Substitutions in a minibinder against a DUF3757 protein

The target was a DUF3757 domain-containing protein from Enterobacteriaceae.

Target sequence: MLWSKALLLSAGLLLSVTGAQATVTLCPQYPTSQDKTHALDDASLFVGPPEALVDLMPDNDRDTVWTLADYQDEAKKSKTALYFVCLYKNTKQTVNLIVPATAKKCSVTYDKNSKLIAACE

Starting binder: GERTLRLRYRDDDGRAIPFTIRYDSDSDSDVEIETPNGTVTMSAADFDALLANLPLLQAFLRRLNQ

Computed backbone of the complex, before any changes:
């Protein structure tokens, strides 16, 4: 209903994956494999392609976690997908990931080595 | 059913303006926009028009958060 009224041109990479195993959508640590000067810094979540300047806020202010059930329903009704956009330090370059319709959660967390992990599953 | 979405508008200056909407996901209901100063209600069509006009949306959100 809401964001999809402008005809989403999401004819891009919509991959139909039928697997018995869990699929993890993971932001790469760098925007390209050839340039390691711009480490992963953040991620944003959108209903539909990330051309709009309006994104979804995490569930709360204490951690960066999105529970996806309501958003997946909105995406389905709007005939689009959720997009997880990987953001990198000191560059405007991004990596835009299509979130599988089966994913239940996205998060941005730090591991034991203070490396950022941004993923949906 | 009733749905609540927490949204964030990012302007050209990199400032983030949070806002919350409530609506019925199964009907063409009015949209309630929560602000610190109260709730503003508009039709779904009017809200869609705001989303399609980002400068107008920005001006609207700034007035609600002053």
């Amino acid at each position: 209903m809401l964001w999809s009224k402008a005809l989403l041109l999401s004819a891009g990479l919509l991959l139909s994956v039928t697997g018995a195993q869990a699929t993890v959508t993971l932001c790469p640590q760098y925007p390209t494999s050839q340039d390691k000067t711009h480490a992963l810094d953040d991620a944003s979540l959108f209903v539909g392609p990330p051309e709009a300047l309006v994104d979804l806020m995490p569930d709360n202010d204490r951690d960066t976690v999105w529970t996806l059930a309501d958003y997946q329903d909105e995406a389905k009704k709007s005939k689009t997908a959720l997009y997880f956009v990987c953001l990198y330090k000191n560059t405007k370059q991004t990596v835009n990931l299509i979130v599988p319709a089966t994913a239940k959660k996205c998060s941005v967390t730090y591991d034991k080595n203070s490396k950022l992990i941004a993923a949906c599953e | 059913g009733e749905r609540t979405l927490r949204l964030r508008y990012r302007d050209d200056d990199g400032r983030a303006i949070p806002f919350t909407i409530r609506y019925d996901s199964d009907s063409d209901s009015d949209v309630e926009i929560e602000t610190p100063n109260g709730t503003v209600t508009m039709s779904a069509a009017d809200f869609d028009a705001l989303l399609a006009n980002l400068p107008l949306l920005q001006a609207f959100l700034r007035r609600l958060n002053q």

All structures and binding effects here were predicted, not measured, and could be mistaken.

1. The first design changed binder Arg8 to Thr and Tyr9 to Ile, both in the first strand. Arg8 had paired backbones with target Asp55, formed a salt bridge to it and touched Met57; Tyr9 had rested on target Leu53 and Val54. Predicted affinity fell sharply from the start, our running best. No reliable binding pose emerged, perhaps partly because threonine could not replace the salt bridge.

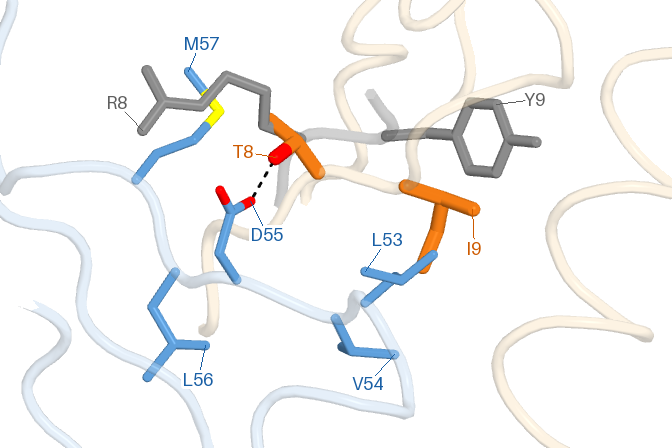
Arg8 to Thr and Tyr9 to Ile beside target Leu53 through Met57, with old side chains gray, new ones orange and target residues blue. In every panel, a dashed line is a polar contact in that particular model; the text goes by what most predictions agree on, which may be fewer bonds.

2. Next came two binder loop substitutions, Ser27 to Asp and Asn37 to Ala. Ser27 had grazed target Met1, and Asn37 had no steady partner. The modelled interaction got much weaker. The binder could not be placed with confidence, which such sparse contacts did not explain.

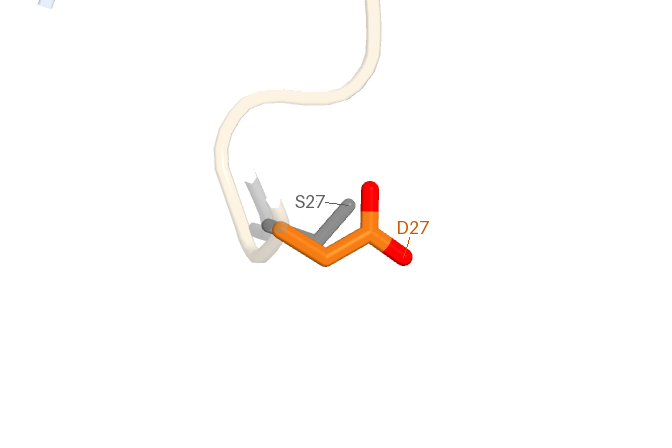
Ser27 to Asp, laid onto the earlier pose, with no target residue near enough to draw.

3. Binder Leu5 went to Ile and Asp48 to Pro. Leu5 had leaned on target Trp3 and Tyr71, while Asp48, in the first helix, had brushed target Met1 and Leu2. The pair was expected to hurt. The binder shifted, with Ile5 keeping only target Tyr71 and Pro48 grazing target Ser78. Proline may have strained the helix, or isoleucine may have fitted less well.

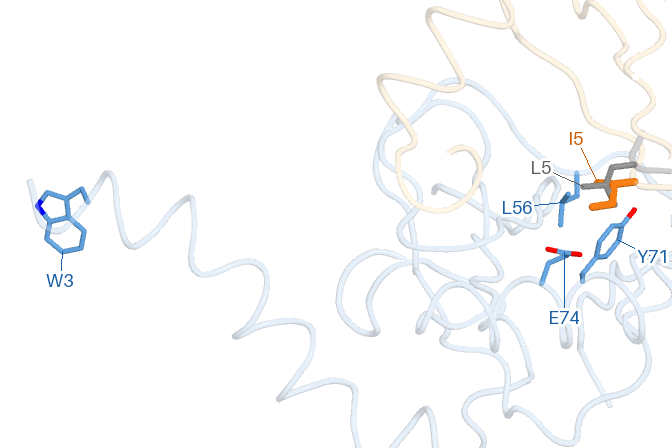
Leu5 to Ile, with target Trp3, Leu56, Tyr71 and Glu74.

4. This design changed binder Arg3 to Glu and Asp26 to Glu. Arg3 had formed salt bridges with target Asp70, Asp73 and Glu74, and loop residue Asp26 with target Lys77. The substitutions were predicted to destabilize the complex greatly. No dependable pose remained, plausibly because Glu3 brought negative charge to an acidic stretch of target helix.

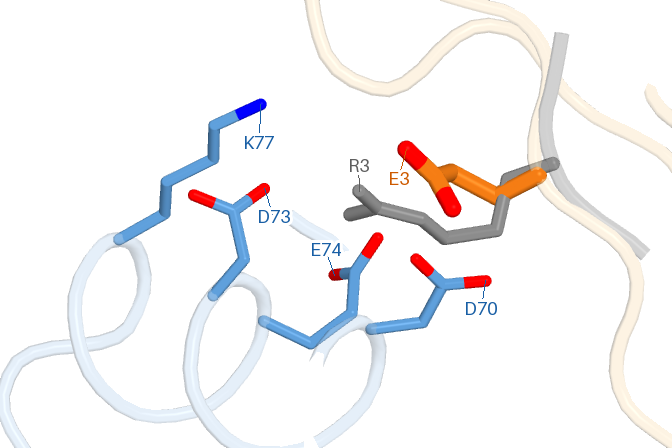
Arg3 to Glu, laid onto the earlier pose, with target Asp70, Asp73, Glu74 and Lys77.

5. Binder Leu7 went to Arg and Arg8 to Asp. Leu7 had nestled against target Val54 and Leu56, next to Arg8's salt bridge with target Asp55. Predicted affinity dropped steeply, and the pose became uncertain. A charge on a hydrophobic patch and an acid facing another acid were both likely costs.

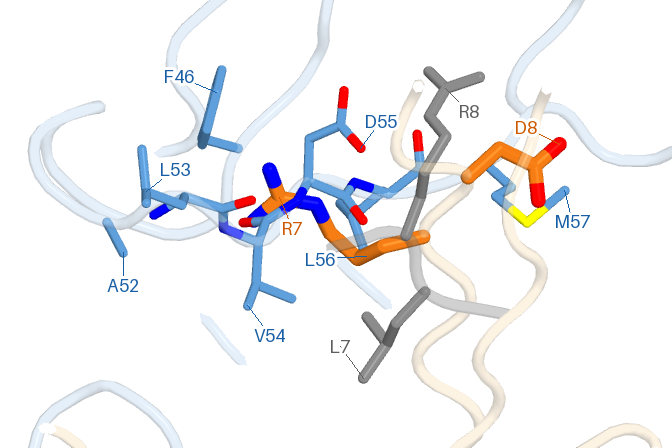
Leu7 to Arg and Arg8 to Asp, laid onto the earlier pose, with target Phe46 and Ala52 through Met57.

6. Then came binder Arg6 to Asn and Tyr9 to Phe. Arg6 had hydrogen-bonded to the target backbone from Met57 to Asp59 and formed a salt bridge with Asp61; Tyr9 had covered target Leu53 and Val54. The modelled interaction weakened. No clear pose showed why, though losing arginine's reach and charge may have mattered.

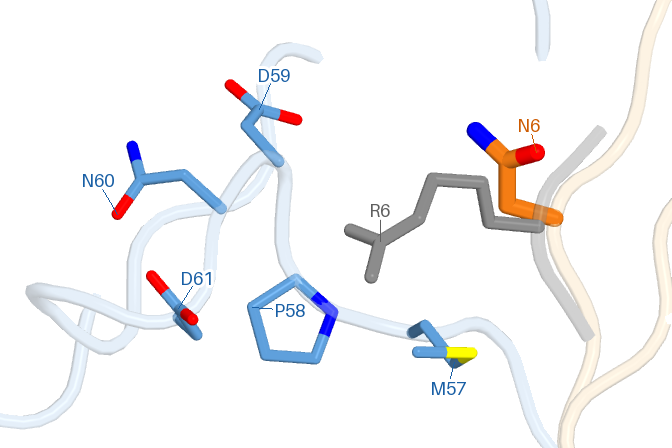
Arg6 to Asn, with target Met57 through Asp61.

7. Binder Tyr9 to Phe returned, now with Tyr23 to His. From the second strand, Tyr23 had touched target Leu2 and hydrogen-bonded to Glu74. Predicted affinity fell, and the binder's placement was unresolved. Histidine may have missed that hydrogen bond, but Phe9, shared with the previous design, could also have been responsible.

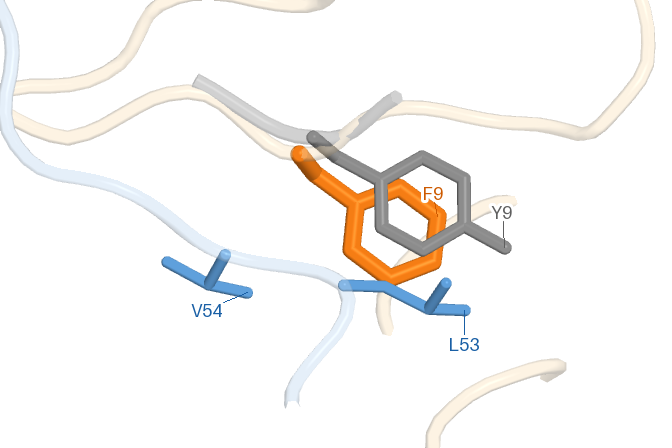
Tyr9 to Phe, with target Leu53 and Val54.

8. Here binder Arg10 to Leu accompanied Tyr23 to His. Arg10 had paired backbones with target Leu53 and supplied another salt bridge to Asp55. This combination was expected to hurt badly. It gave no trustworthy pose, possibly because leucine left the target's acid without one of its partners.

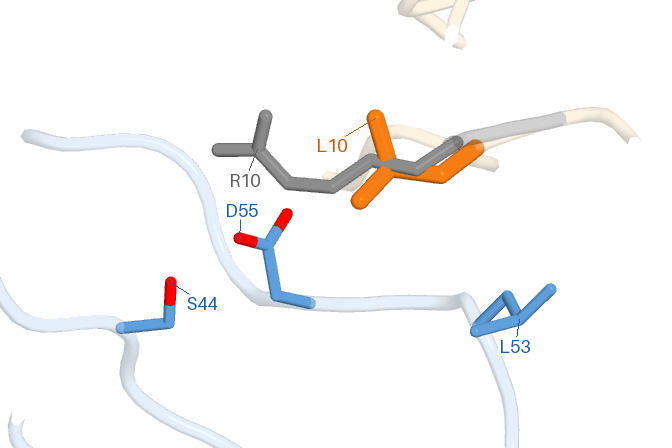
Arg10 to Leu, with target Ser44, Leu53 and Asp55.

9. Binder Leu5 went to Phe and Leu7 to Ala. The former had touched target Trp3 and Tyr71, the latter Val54 and Leu56. The complex was predicted to lose stability. Phe5 met target Tyr71 and Glu74, Ala7 only skimmed the surface, and binder Arg3 lost its salt bridge to Glu74. Alanine was probably too small for the hydrophobic patch.

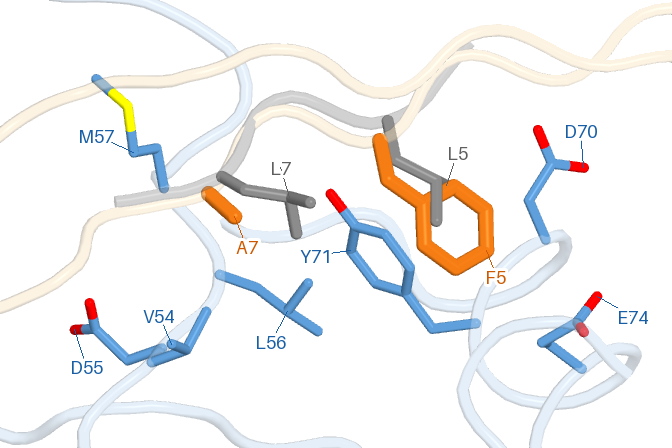
Leu5 to Phe and Leu7 to Ala, with target Val54 through Met57, Asp70, Tyr71 and Glu74.

10. The next design changed binder Leu7 to Tyr and Ile33 to Val. Leu7 had sat on target Val54 and Leu56; Ile33, in the third strand, had made no lasting contact. Predicted affinity rose, and this became the running best. Tyr7 kept both partners, while Val33 stayed off the interface. Binder Leu5 gained target Asp70 and Glu74, although binder Arg3 lost Glu74. The larger ring may have filled the site better, but it was not tested alone.

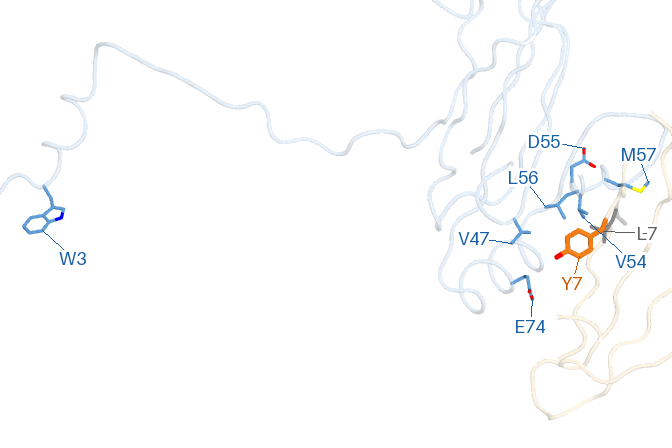
Leu7 to Tyr, with target Trp3, Val47, Val54 through Met57 and Glu74.

11. On that background, binder Tyr9 went to Leu and Asp11 to Leu. Tyr9 had touched target Leu53 and Val54, and Asp11 had grazed Leu53. The modelled interaction got much stronger, so both substitutions were carried forward. Leu9 touched only target Leu53 and Leu11 had no steady partner, but binder Tyr7 now also reached target Val47 and Tyr71. A smaller neighbor might have let Tyr7 settle in, or removing an acid near an acidic surface might have helped.

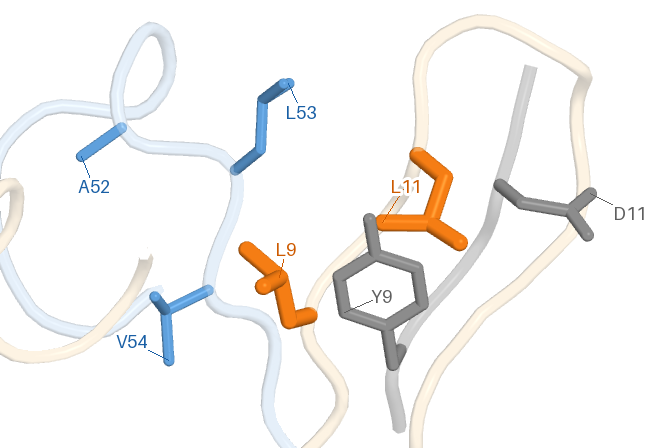
Tyr9 to Leu and Asp11 to Leu, with target Ala52, Leu53 and Val54.

12. Binder Leu5 went to Glu and Arg10 to Glu. Leu5 had lain against target Asp70, Tyr71 and Glu74; Arg10 had engaged target Ser44, Phe46, Leu53 and Asp55. Predicted affinity fell far below the running best. In a shifted pose, Glu5 sat near target Glu74, and Glu10 kept only target Leu53. Charge repulsion and the lost Asp55 salt bridge were the likely causes.

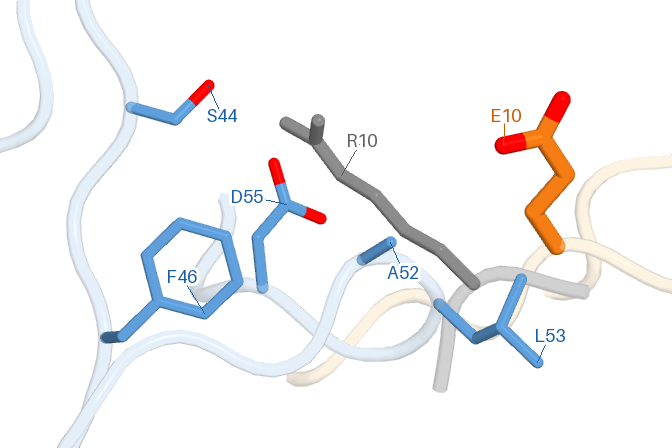
Arg10 to Glu, with target Ser44, Phe46, Ala52, Leu53 and Asp55.

13. In the binder's helices, Phe47 went to Arg and Gln58 to Arg. Phe47 had brushed target Glu74, and Gln58 had hydrogen-bonded to the backbone of target Ala52. The pair was predicted to destabilize the complex severely. Arg58 kept that bond, but Arg47 lay near target Lys77, and binder Leu9 and Leu51 lost target Leu53 and Val47, respectively. Repulsion from the lysine, or disturbed helix packing, may have been responsible.

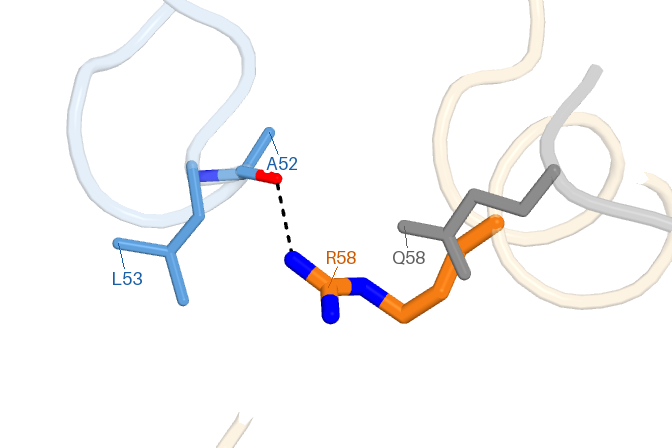
Gln58 to Arg, with target Ala52 and Leu53.

14. Binder Asp13 went to Ala and Asp48 to Thr. Asp13, in a loop, had no regular contact; Asp48 had made a backbone hydrogen bond to target Ser78 while lying near Glu74. The substitutions were expected to help, and both joined the running best. Ala13 stayed off the interface, while Thr48 kept the bond and settled against target Lys77 and Ser78. Threonine probably relieved repulsion without proline's cost to a helix, though Ala13 may have contributed.

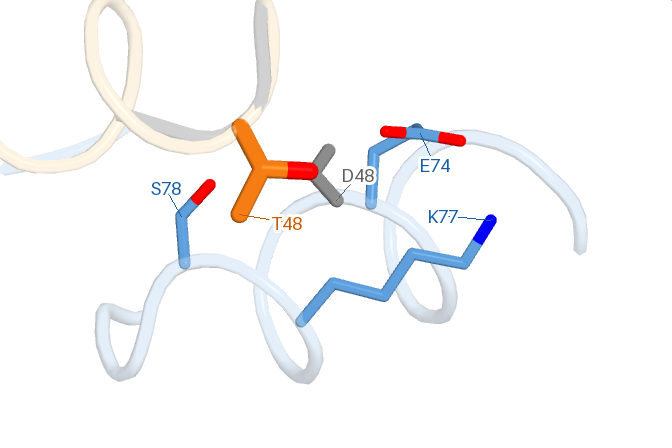
Asp48 to Thr, with target Glu74, Lys77 and Ser78.

15. Then binder Arg8 went to Met and Ala52 to Leu. Arg8 had held target Asp55 and Met57, and the binder's Ala52 had touched target Ser78. The modelled interaction became far weaker. Met8 preserved the backbone pairing but not the salt bridge; Leu52 still met target Ser78, but binder Thr48 lost its hydrogen bond there. The missing charge or crowding by leucine could have explained it.

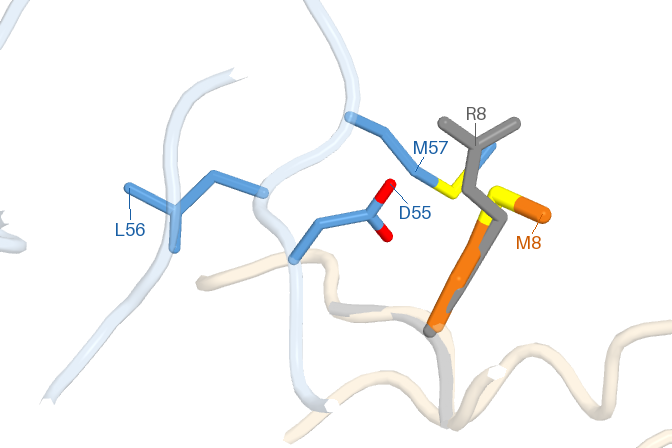
Arg8 to Met, with target Asp55, Leu56 and Met57.

16. Binder Tyr7 went back to Leu and Leu9 back to Tyr. Tyr7 had spanned target Val47, Val54, Leu56 and Tyr71, and Leu9 had touched target Leu53. Predicted affinity fell sharply. The pose moved, with Leu7 reaching only target Val54 and Leu56, and Tyr9 regaining Val54. This suggested that Tyr7 and Leu9 mattered, without separating their shares.

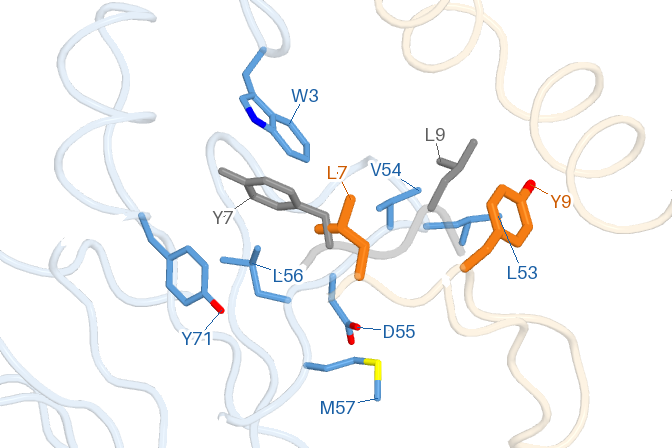
Tyr7 to Leu and Leu9 to Tyr, with target Trp3, Leu53 through Met57 and Tyr71.

The best overall was design 14, with a confidently modelled interface and predicted affinity far above the start. It carried Leu7 to Tyr, Tyr9 to Leu, Asp11 to Leu, Asp13 to Ala, Ile33 to Val and Asp48 to Thr.

Final binder: GERTLRYRLRLDAGRAIPFTIRYDSDSDSDVEVETPNGTVTMSAADFTALLANLPLLQAFLRRLNQ

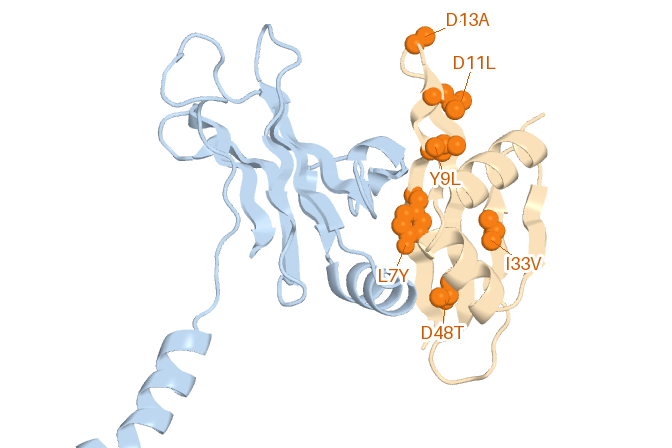
The whole final complex, with the target pale blue, the binder pale orange and side chains that differ from the start as orange spheres.

So what did this target want? The predictions favored a binder strand whose positions 6, 8 and 10 paired backbones with target Met57, Asp55 and Leu53. They favored arginines there and at position 3, with Arg8 and Arg10 facing target Asp55, and Arg3 facing target Asp70 and Asp73. Between them, they preferred a large aromatic residue at 7, over target Val47, Val54, Leu56 and Tyr71, flanked by leucines at 5 and 9. Against the target helix, they favored binder Tyr23 to hydrogen-bond with target Glu74 and a small, neutral residue at 48 beside target Ser78.

Because the substitutions came in pairs, each individual preference remained an inference. With that caution, the predictions argued against acids at binder positions 3, 5, 8 and 10, loss of the arginines facing target Asp55, a tiny or charged residue at 7, proline at 48 and arginine at 47.